# Fitting a nanobody to a FeoA domain

This site poses two chemical problems at once. Nonpolar side chains on a helical surface need a close-fitting cover, while a nearby strand offers backbone groups that need precisely aligned hydrogen-bond partners. The target is a FeoA domain-containing protein from Proteinivoraceae, possibly a single domain of it.

Target: MFLSDCKRGDKVEIVDITDNWGRTVVIPFGIVKGSKVICQAVIPNGPVVIKKGQGTIALGYPLASKILVKRRWG

Starting nanobody: QVQLQESGGGLVQAGGSLRLSCAASGRTFSDLWLGWYRQAPGKERELVATILSNGRTFYADSVRGRFTIARDNAKNTVYLQMNSLNPEDTAVYYCNAGLQRGDIIVADPYWGQGTQVTVSS

Folding the sequences together gives this model.
């Protein structure tokens, strides 16, 4: 599923960032393949807010729609 | 809306130095994270350096130790000091920026037009 498809409270792991350009945008903020994040807010066809550790990152829909994730049970 | 204008590019000999500037307007500068990217002919655009609103920095491994990113909040300007340049540093250099309030980062950047840097051997 894509990050844009997640729901509030979903715990996900980044599988791939399918847009190379988008990958370079999020690296400084610690968002890479294997990153474990919690979806805190999702606006349909809009921004996605994720939490990674202590940080909170808002991603626009174009980027969030190109980030492949998988659900985690943990 | 954020407007970004790069300057300071040009032709430089290998081993030389160059400082790029990027002036930002349209938003409170202290609420921005800022960065530099570059794109060489036939290559994908790559991250060079990022500086957060609190001054923390990130560097690509290829430039660590040679390049320094710095921000001057009084002048609404971010700089990239490039030392020990080699021909592989030849690229169009782009400034970017996004919103940041405390620990909340908006990873949806605004982009400048780019400035050419050419390093001759």
């Amino acid at each position: 599923m894509f990050l844009s498809d997640c729901k509030r409270g979903d715990k996900v792991e980044i599988v791939d960032i399918t847009d190379n350009w988008g990958r370079t945008v999020v690296i400084p903020f610690g968002i890479v393949k294997g990153s474990k994040v919690i979806c805190q807010a999702v606006i349909p066809n809009g921004p996605v807010v994720i939490k990674k550790g202590q940080g909170t990152i808002a991603l626009g829909y174009p980027l969030a729609s190109k980030i492949l994730v998988k659900r985690r049970w943990g | 809306q954020v407007q970004l204008q790069e300057s300071g590019g040009g032709l430089v000999q290998a081993g030389g130095s160059l400082r790029l500037s990027c002036a930002a307007s349209g938003r409170t500068f202290s609420d921005l994270w800022l960065g530099w990217y570059r794109q060489a002919p036939g290559k994908e655009r790559e991250l060079v350096a990022t500086i957060l609103s609190n001054g923390r920095t990130f560097y690509a491994d290829s430039v660590r130790g040679r390049f320094t990113i710095a921000r001057d909040n009084a002048k609404n300007t971010v700089y990239l000091q490039m030392n020990s340049l080699n021909p592989e540093d030849t690229a169009v250099y782009y400034c970017n920026a996004g919103l940041q309030r405390g620990d909340i980062i908006v990873a949806d950047p605004y982009w400048g037009q780019g400035t050419q840097v050419t390093v001759s051997s």

All structures and outcomes here are computed, not measured. Residues are numbered sequentially along each chain, without an antibody numbering scheme.

At the start, the binder's framework, CDR1 and CDR2 cover the target's helical stretch from N20 to F29, while CDR3 pairs with the backbone of target T56 and A58. Every change is in the binder, and each mutant is built from and compared with the baseline, the best design so far.

## Around target F29 and the strand

Binder L52, in CDR2, rests against target F29. Would the L52I mutant outcompete the baseline for the target?

No, it is predicted to lose by a wide margin, and it has no reliable modelled pose. Isoleucine is as nonpolar as leucine but branches at the β-carbon, next to the backbone, so shape is the likely problem.

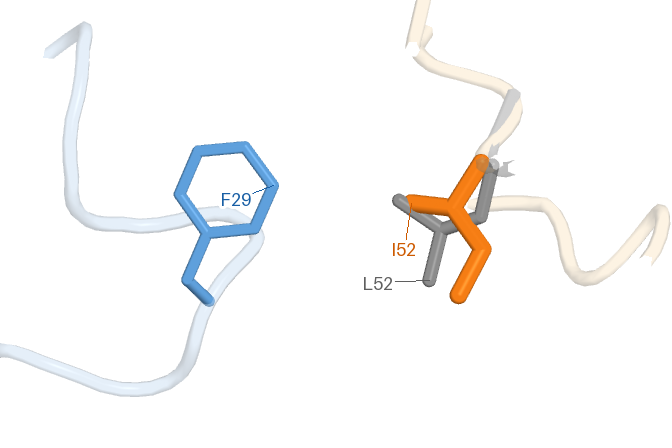
L52I overlaid on the baseline pose near target F29, with the old side chain gray, the new one orange and target residues blue. These views use one predicted model apiece and draw its polar contacts as dashes; only those that persist from model to model count as bonds in the text.

Binder V106, in CDR3, only grazes target A58. After V106R, how well does the nanobody bind?

Probably about as well as before. Arginine also just brushes A58, which suggests room for a long side chain here but no useful partner for its charge.

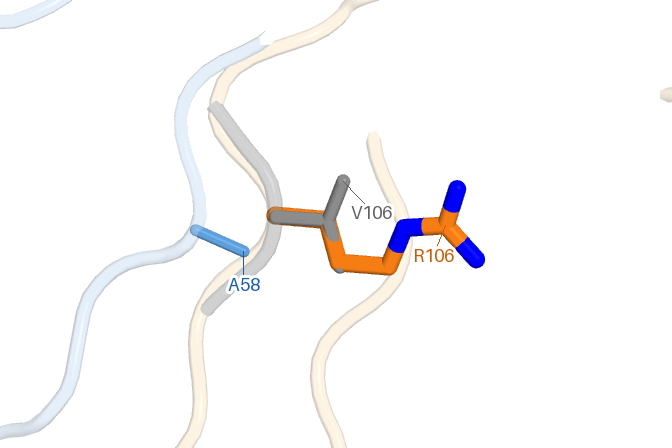
V106R beside target A58.

Binder L52 and I105 both touch target F29, and I105, in CDR3, also forms backbone hydrogen bonds with target T56 and A58. True or false: L52V/I105R changes binding very little.

False; predicted binding deteriorates sharply, and no dependable pose emerges. Valine brings β-branching to position 52 again, and arginine puts a charge at a nonpolar contact. Either could be responsible.

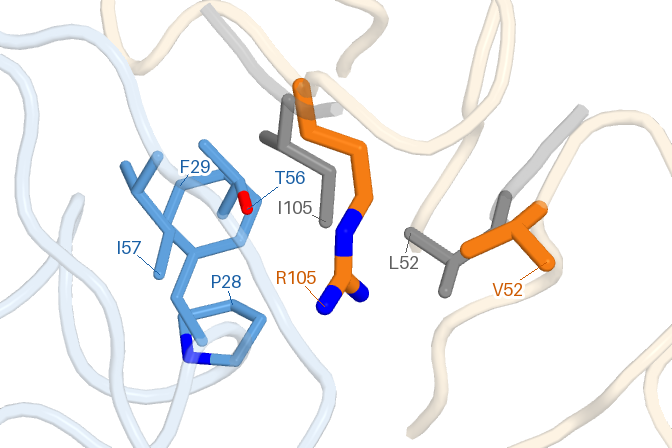
L52V/I105R with target P28, F29, T56 and I57.

Binder W33, in CDR1, lies against target F29, and I104, in CDR3, against target T56. Would W33G/I104L make the binder better?

Probably not; it looks far worse, and its placement is uncertain. Glycine removes a whole aromatic side chain from beside F29, a plausible cost, though leucine at 104 may contribute too.

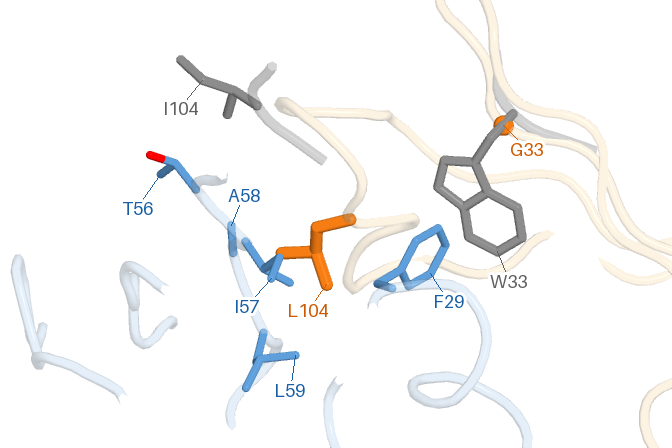
W33G/I104L overlaid on the baseline pose, with target F29 and T56 to L59.

Binder D108, in CDR3, has no consistent contact with the target. If D108G were made, would binding suffer?

Yes, it is predicted to suffer badly, with no settled pose. The baseline's contacts do not explain this. Perhaps aspartate helps shape the loop, or glycine leaves it too flexible.

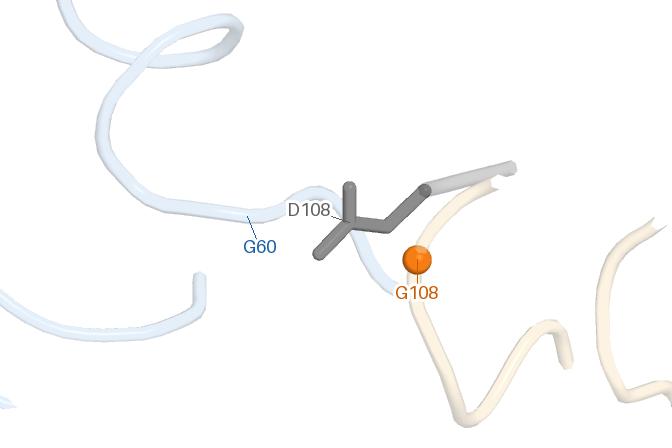
D108G overlaid on the baseline pose near target G60.

Binder D103, in CDR3, makes a backbone hydrogen bond with target T56, while I105 touches F29 and pairs with T56 and A58. Would D103S/I105L outcompete the baseline?

No, it would plausibly lose heavily, and the complex cannot be modelled with confidence. Both new residues can still make backbone bonds, but leucine favors an extended strand less than isoleucine does. That is one possible cause; serine's share is unknown.

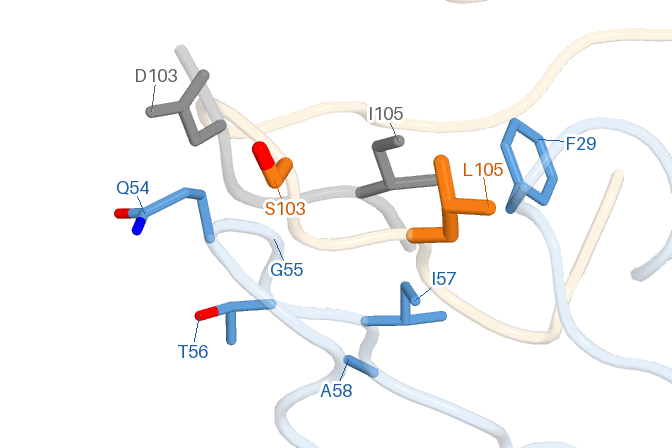
D103S/I105L overlaid on the baseline pose, with target F29 and Q54 to A58.

## The cover over target I27 and P28

Binder F58, in CDR2, sits on target I27 and P28. After F58W, how well does the nanobody bind?

Probably far less well, and no convincing pose is found. Tryptophan is still aromatic, but its larger double ring may not fit the space that phenylalanine occupies.

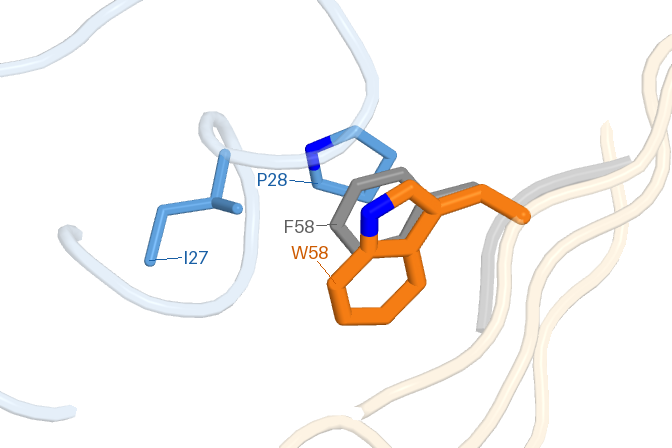
F58W overlaid on the baseline pose beside target I27 and P28.

Binder W33 and F58 between them cover target I27, P28 and F29. True or false: W33F/F58I has little effect on binding.

False; computed binding falls steeply, leaving the pose in doubt. One ring shrinks and the other disappears, so the cover may become incomplete. The two effects cannot be separated.

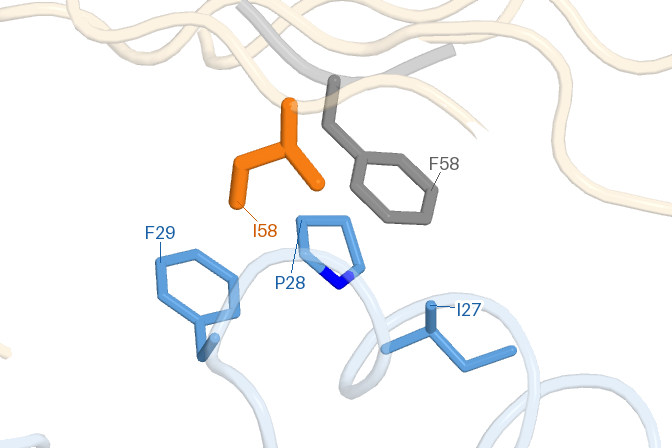
The F58I change in this mutant, with target I27, P28 and F29.

## CDR3 and its neighbors at the strand edge

Binder V106 makes only glancing contact with target A58. Would V106G make the binder better?

Probably not; it looks worse, and the pose becomes unreliable. Since arginine is tolerated here, the cost may come from glycine loosening the backbone between I105 and A107, both of which bond to the target strand.

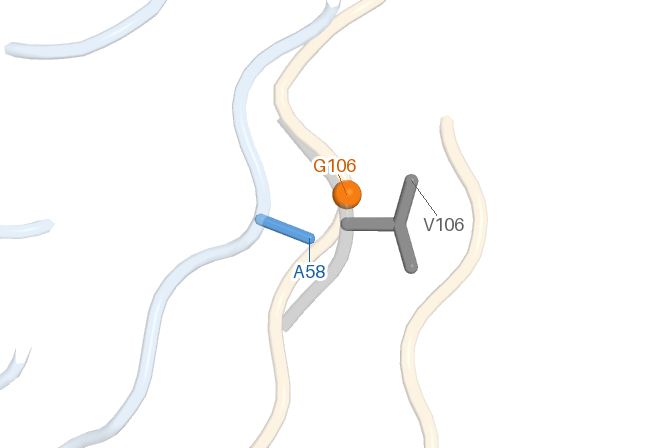
V106G beside target A58.

Binder I104 leans on target T56, and I105 touches F29 while bonding to T56 and A58. If I104N/I105L were made, would binding suffer?

Yes, a large loss is expected, with no trustworthy pose. Two neighboring β-branched residues go at once, one replaced by a polar side chain, which may undermine both strand shape and packing.

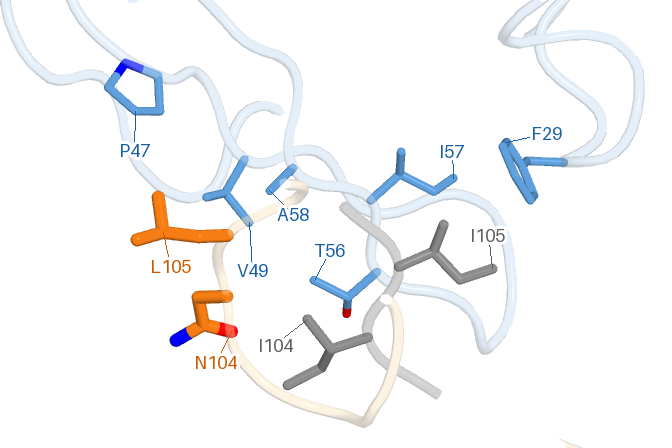
I104N/I105L overlaid on the baseline pose, with target F29, P47, V49 and T56 to A58.

Binder I105 links target F29 with the strand, whereas D108 has no steady partner. Would I105L/D108L outcompete the baseline?

No, it is predicted to fall far behind, again without a clear pose. Every mutant containing I105L fares badly, which casts suspicion on leucine there. It is never tested alone, however, and replacing D108 with glycine is harmful by itself.

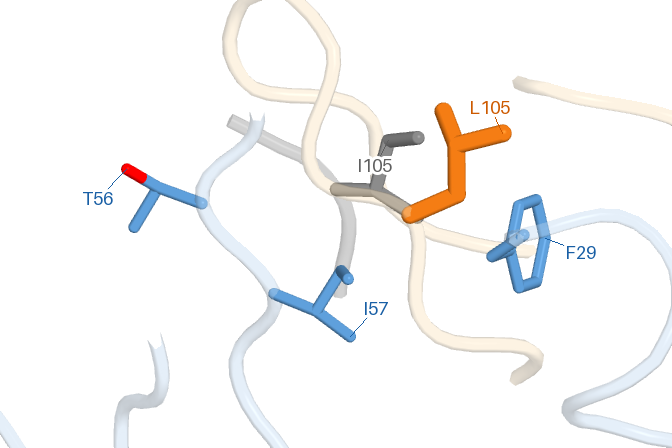
The I105L change in this mutant, overlaid on the baseline pose with target F29, T56 and I57.

Binder L52 contacts target F29, and V106 skims target A58. After L52F/V106W, how well does the nanobody bind?

Probably better than before, and this mutant becomes the baseline. F52 reaches target P28 as well as F29, and W106 settles onto A58. Nearby, binder A107 gains contact with target L59, and D108 hydrogen-bonds to the backbone of target G60. Binder Y37, in the framework, loses its contact with target W21 and its bond to the V25 backbone.

The larger rings probably fill space that the smaller side chains leave open, and neither is β-branched. Neither change can be credited alone.

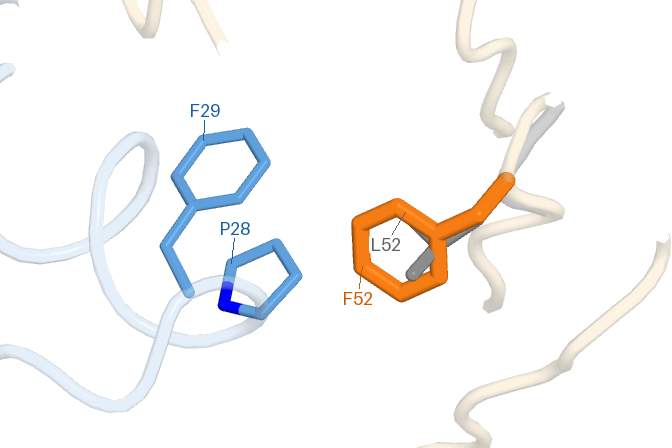
The L52F change in this mutant, with target P28 and F29.

In this baseline, binder D103 is only just in contact with target T56. True or false: D103T changes binding very little.

False; predicted binding improves, and T103 is carried forward with F52 and W106. The backbone hydrogen bond to T56, seen in the starting design, returns. Threonine is small, polar and inclined to form strands, a combination that may align this end of the loop.

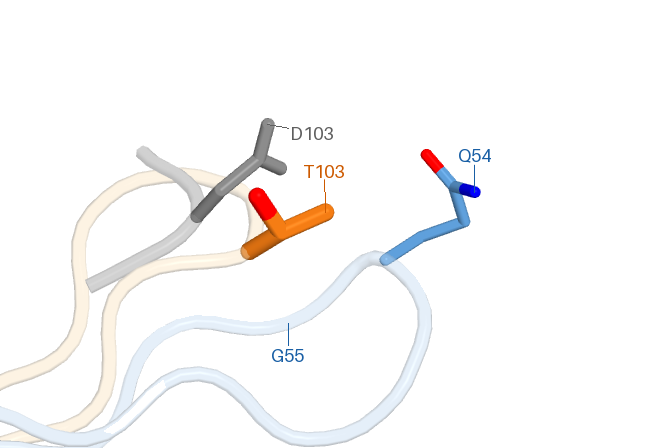
D103T near target Q54 and G55.

Binder W106 lies against target A58. Would W106N make the binder better?

Probably not; it looks much worse, with no secure pose. A short polar amide is unlikely to replace the ring's broad nonpolar surface. This suggests that tryptophan matters in this baseline, without revealing how much F52 adds.

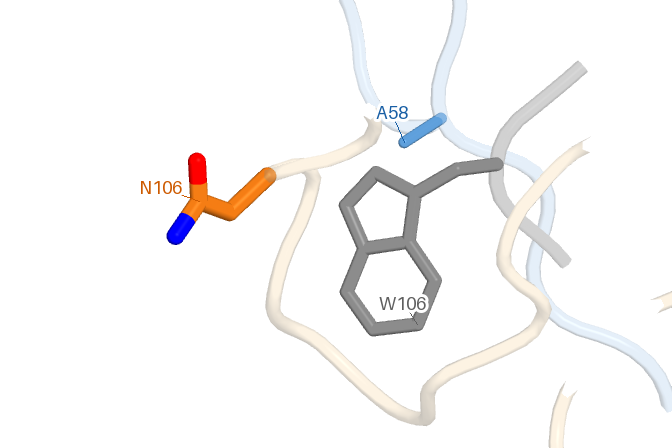
W106N overlaid on the baseline pose beside target A58.

Binder T103 holds a backbone hydrogen bond with target T56. If T103I were made, would binding suffer?

Yes, predicted binding weakens. I103 loses the bond and hardly meets T56. Elsewhere, binder L47 gains contact with target I27 and W106 with target P47, while binder R45 leaves target W21. Isoleucine is also β-branched, so branching alone is not enough; threonine's smaller size or its hydroxyl probably matters.

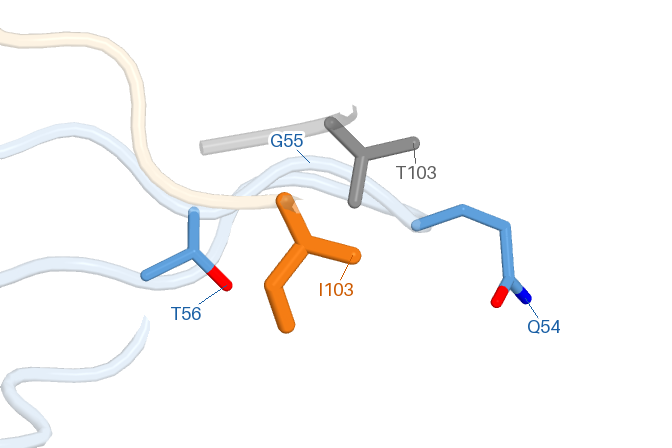
T103I with target Q54, G55 and T56.

Binder D108 now hydrogen-bonds to the backbone of target G60 and rests against target L63. Would D108T outcompete the baseline?

No, it would plausibly lose by a large margin. T108 makes only faint contact with A58 and G60, and binder A107 comes away from target L59. Aspartate's carboxylate is well suited to accepting a backbone hydrogen bond, and threonine apparently cannot stand in for it.

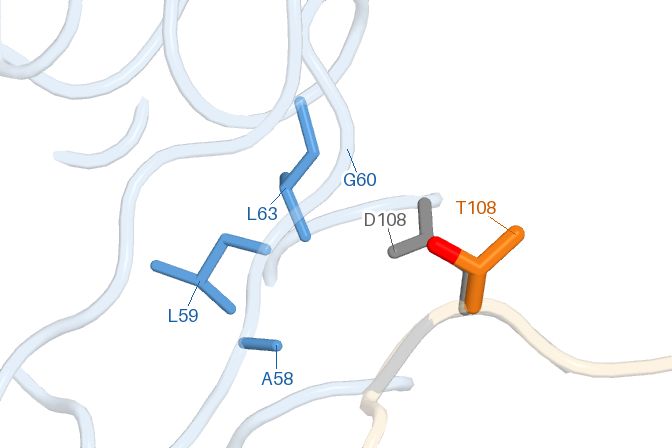
D108T with target A58, L59, G60 and L63.

## The whole interface

The best design overall carries L52F/D103T/V106W. It is predicted to bind far better than the starting nanobody, although its modelled interface is only moderately confident.

Final nanobody: QVQLQESGGGLVQAGGSLRLSCAASGRTFSDLWLGWYRQAPGKERELVATIFSNGRTFYADSVRGRFTIARDNAKNTVYLQMNSLNPEDTAVYYCNAGLQRGTIIWADPYWGQGTQVTVSS

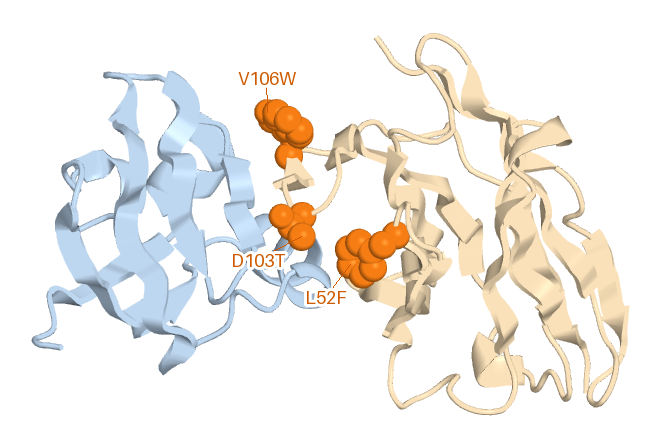
The final complex, with the target pale blue, the binder pale orange and the side chains that differ from the start as orange spheres.

On the helix, the predictions favor a fitted aromatic cover over target I27, P28 and F29, supplied by binder W33, F52 and F58. They disfavor β-branching at 52 and tryptophan at 58. Binder Y37, E44, R45, L47, T50, P109 and W111 complete the helical contact, but their preferences are untested.

Along the strand, the predictions favor backbone pairing with target T56 and A58 through binder positions 103, 105 and 107. The preferred side chains are a small, polar threonine at 103, a broad tryptophan at 106 and an aspartate at 108 facing target G60. Keeping W33, I104 and I105 looks prudent, though each is only changed alongside another residue.

They count against glycine at 106 or 108, asparagine at 106, isoleucine at 103 and threonine at 108. Even swaps that look conservative can carry a large predicted cost on this target, so side-chain shape deserves as much attention as polarity.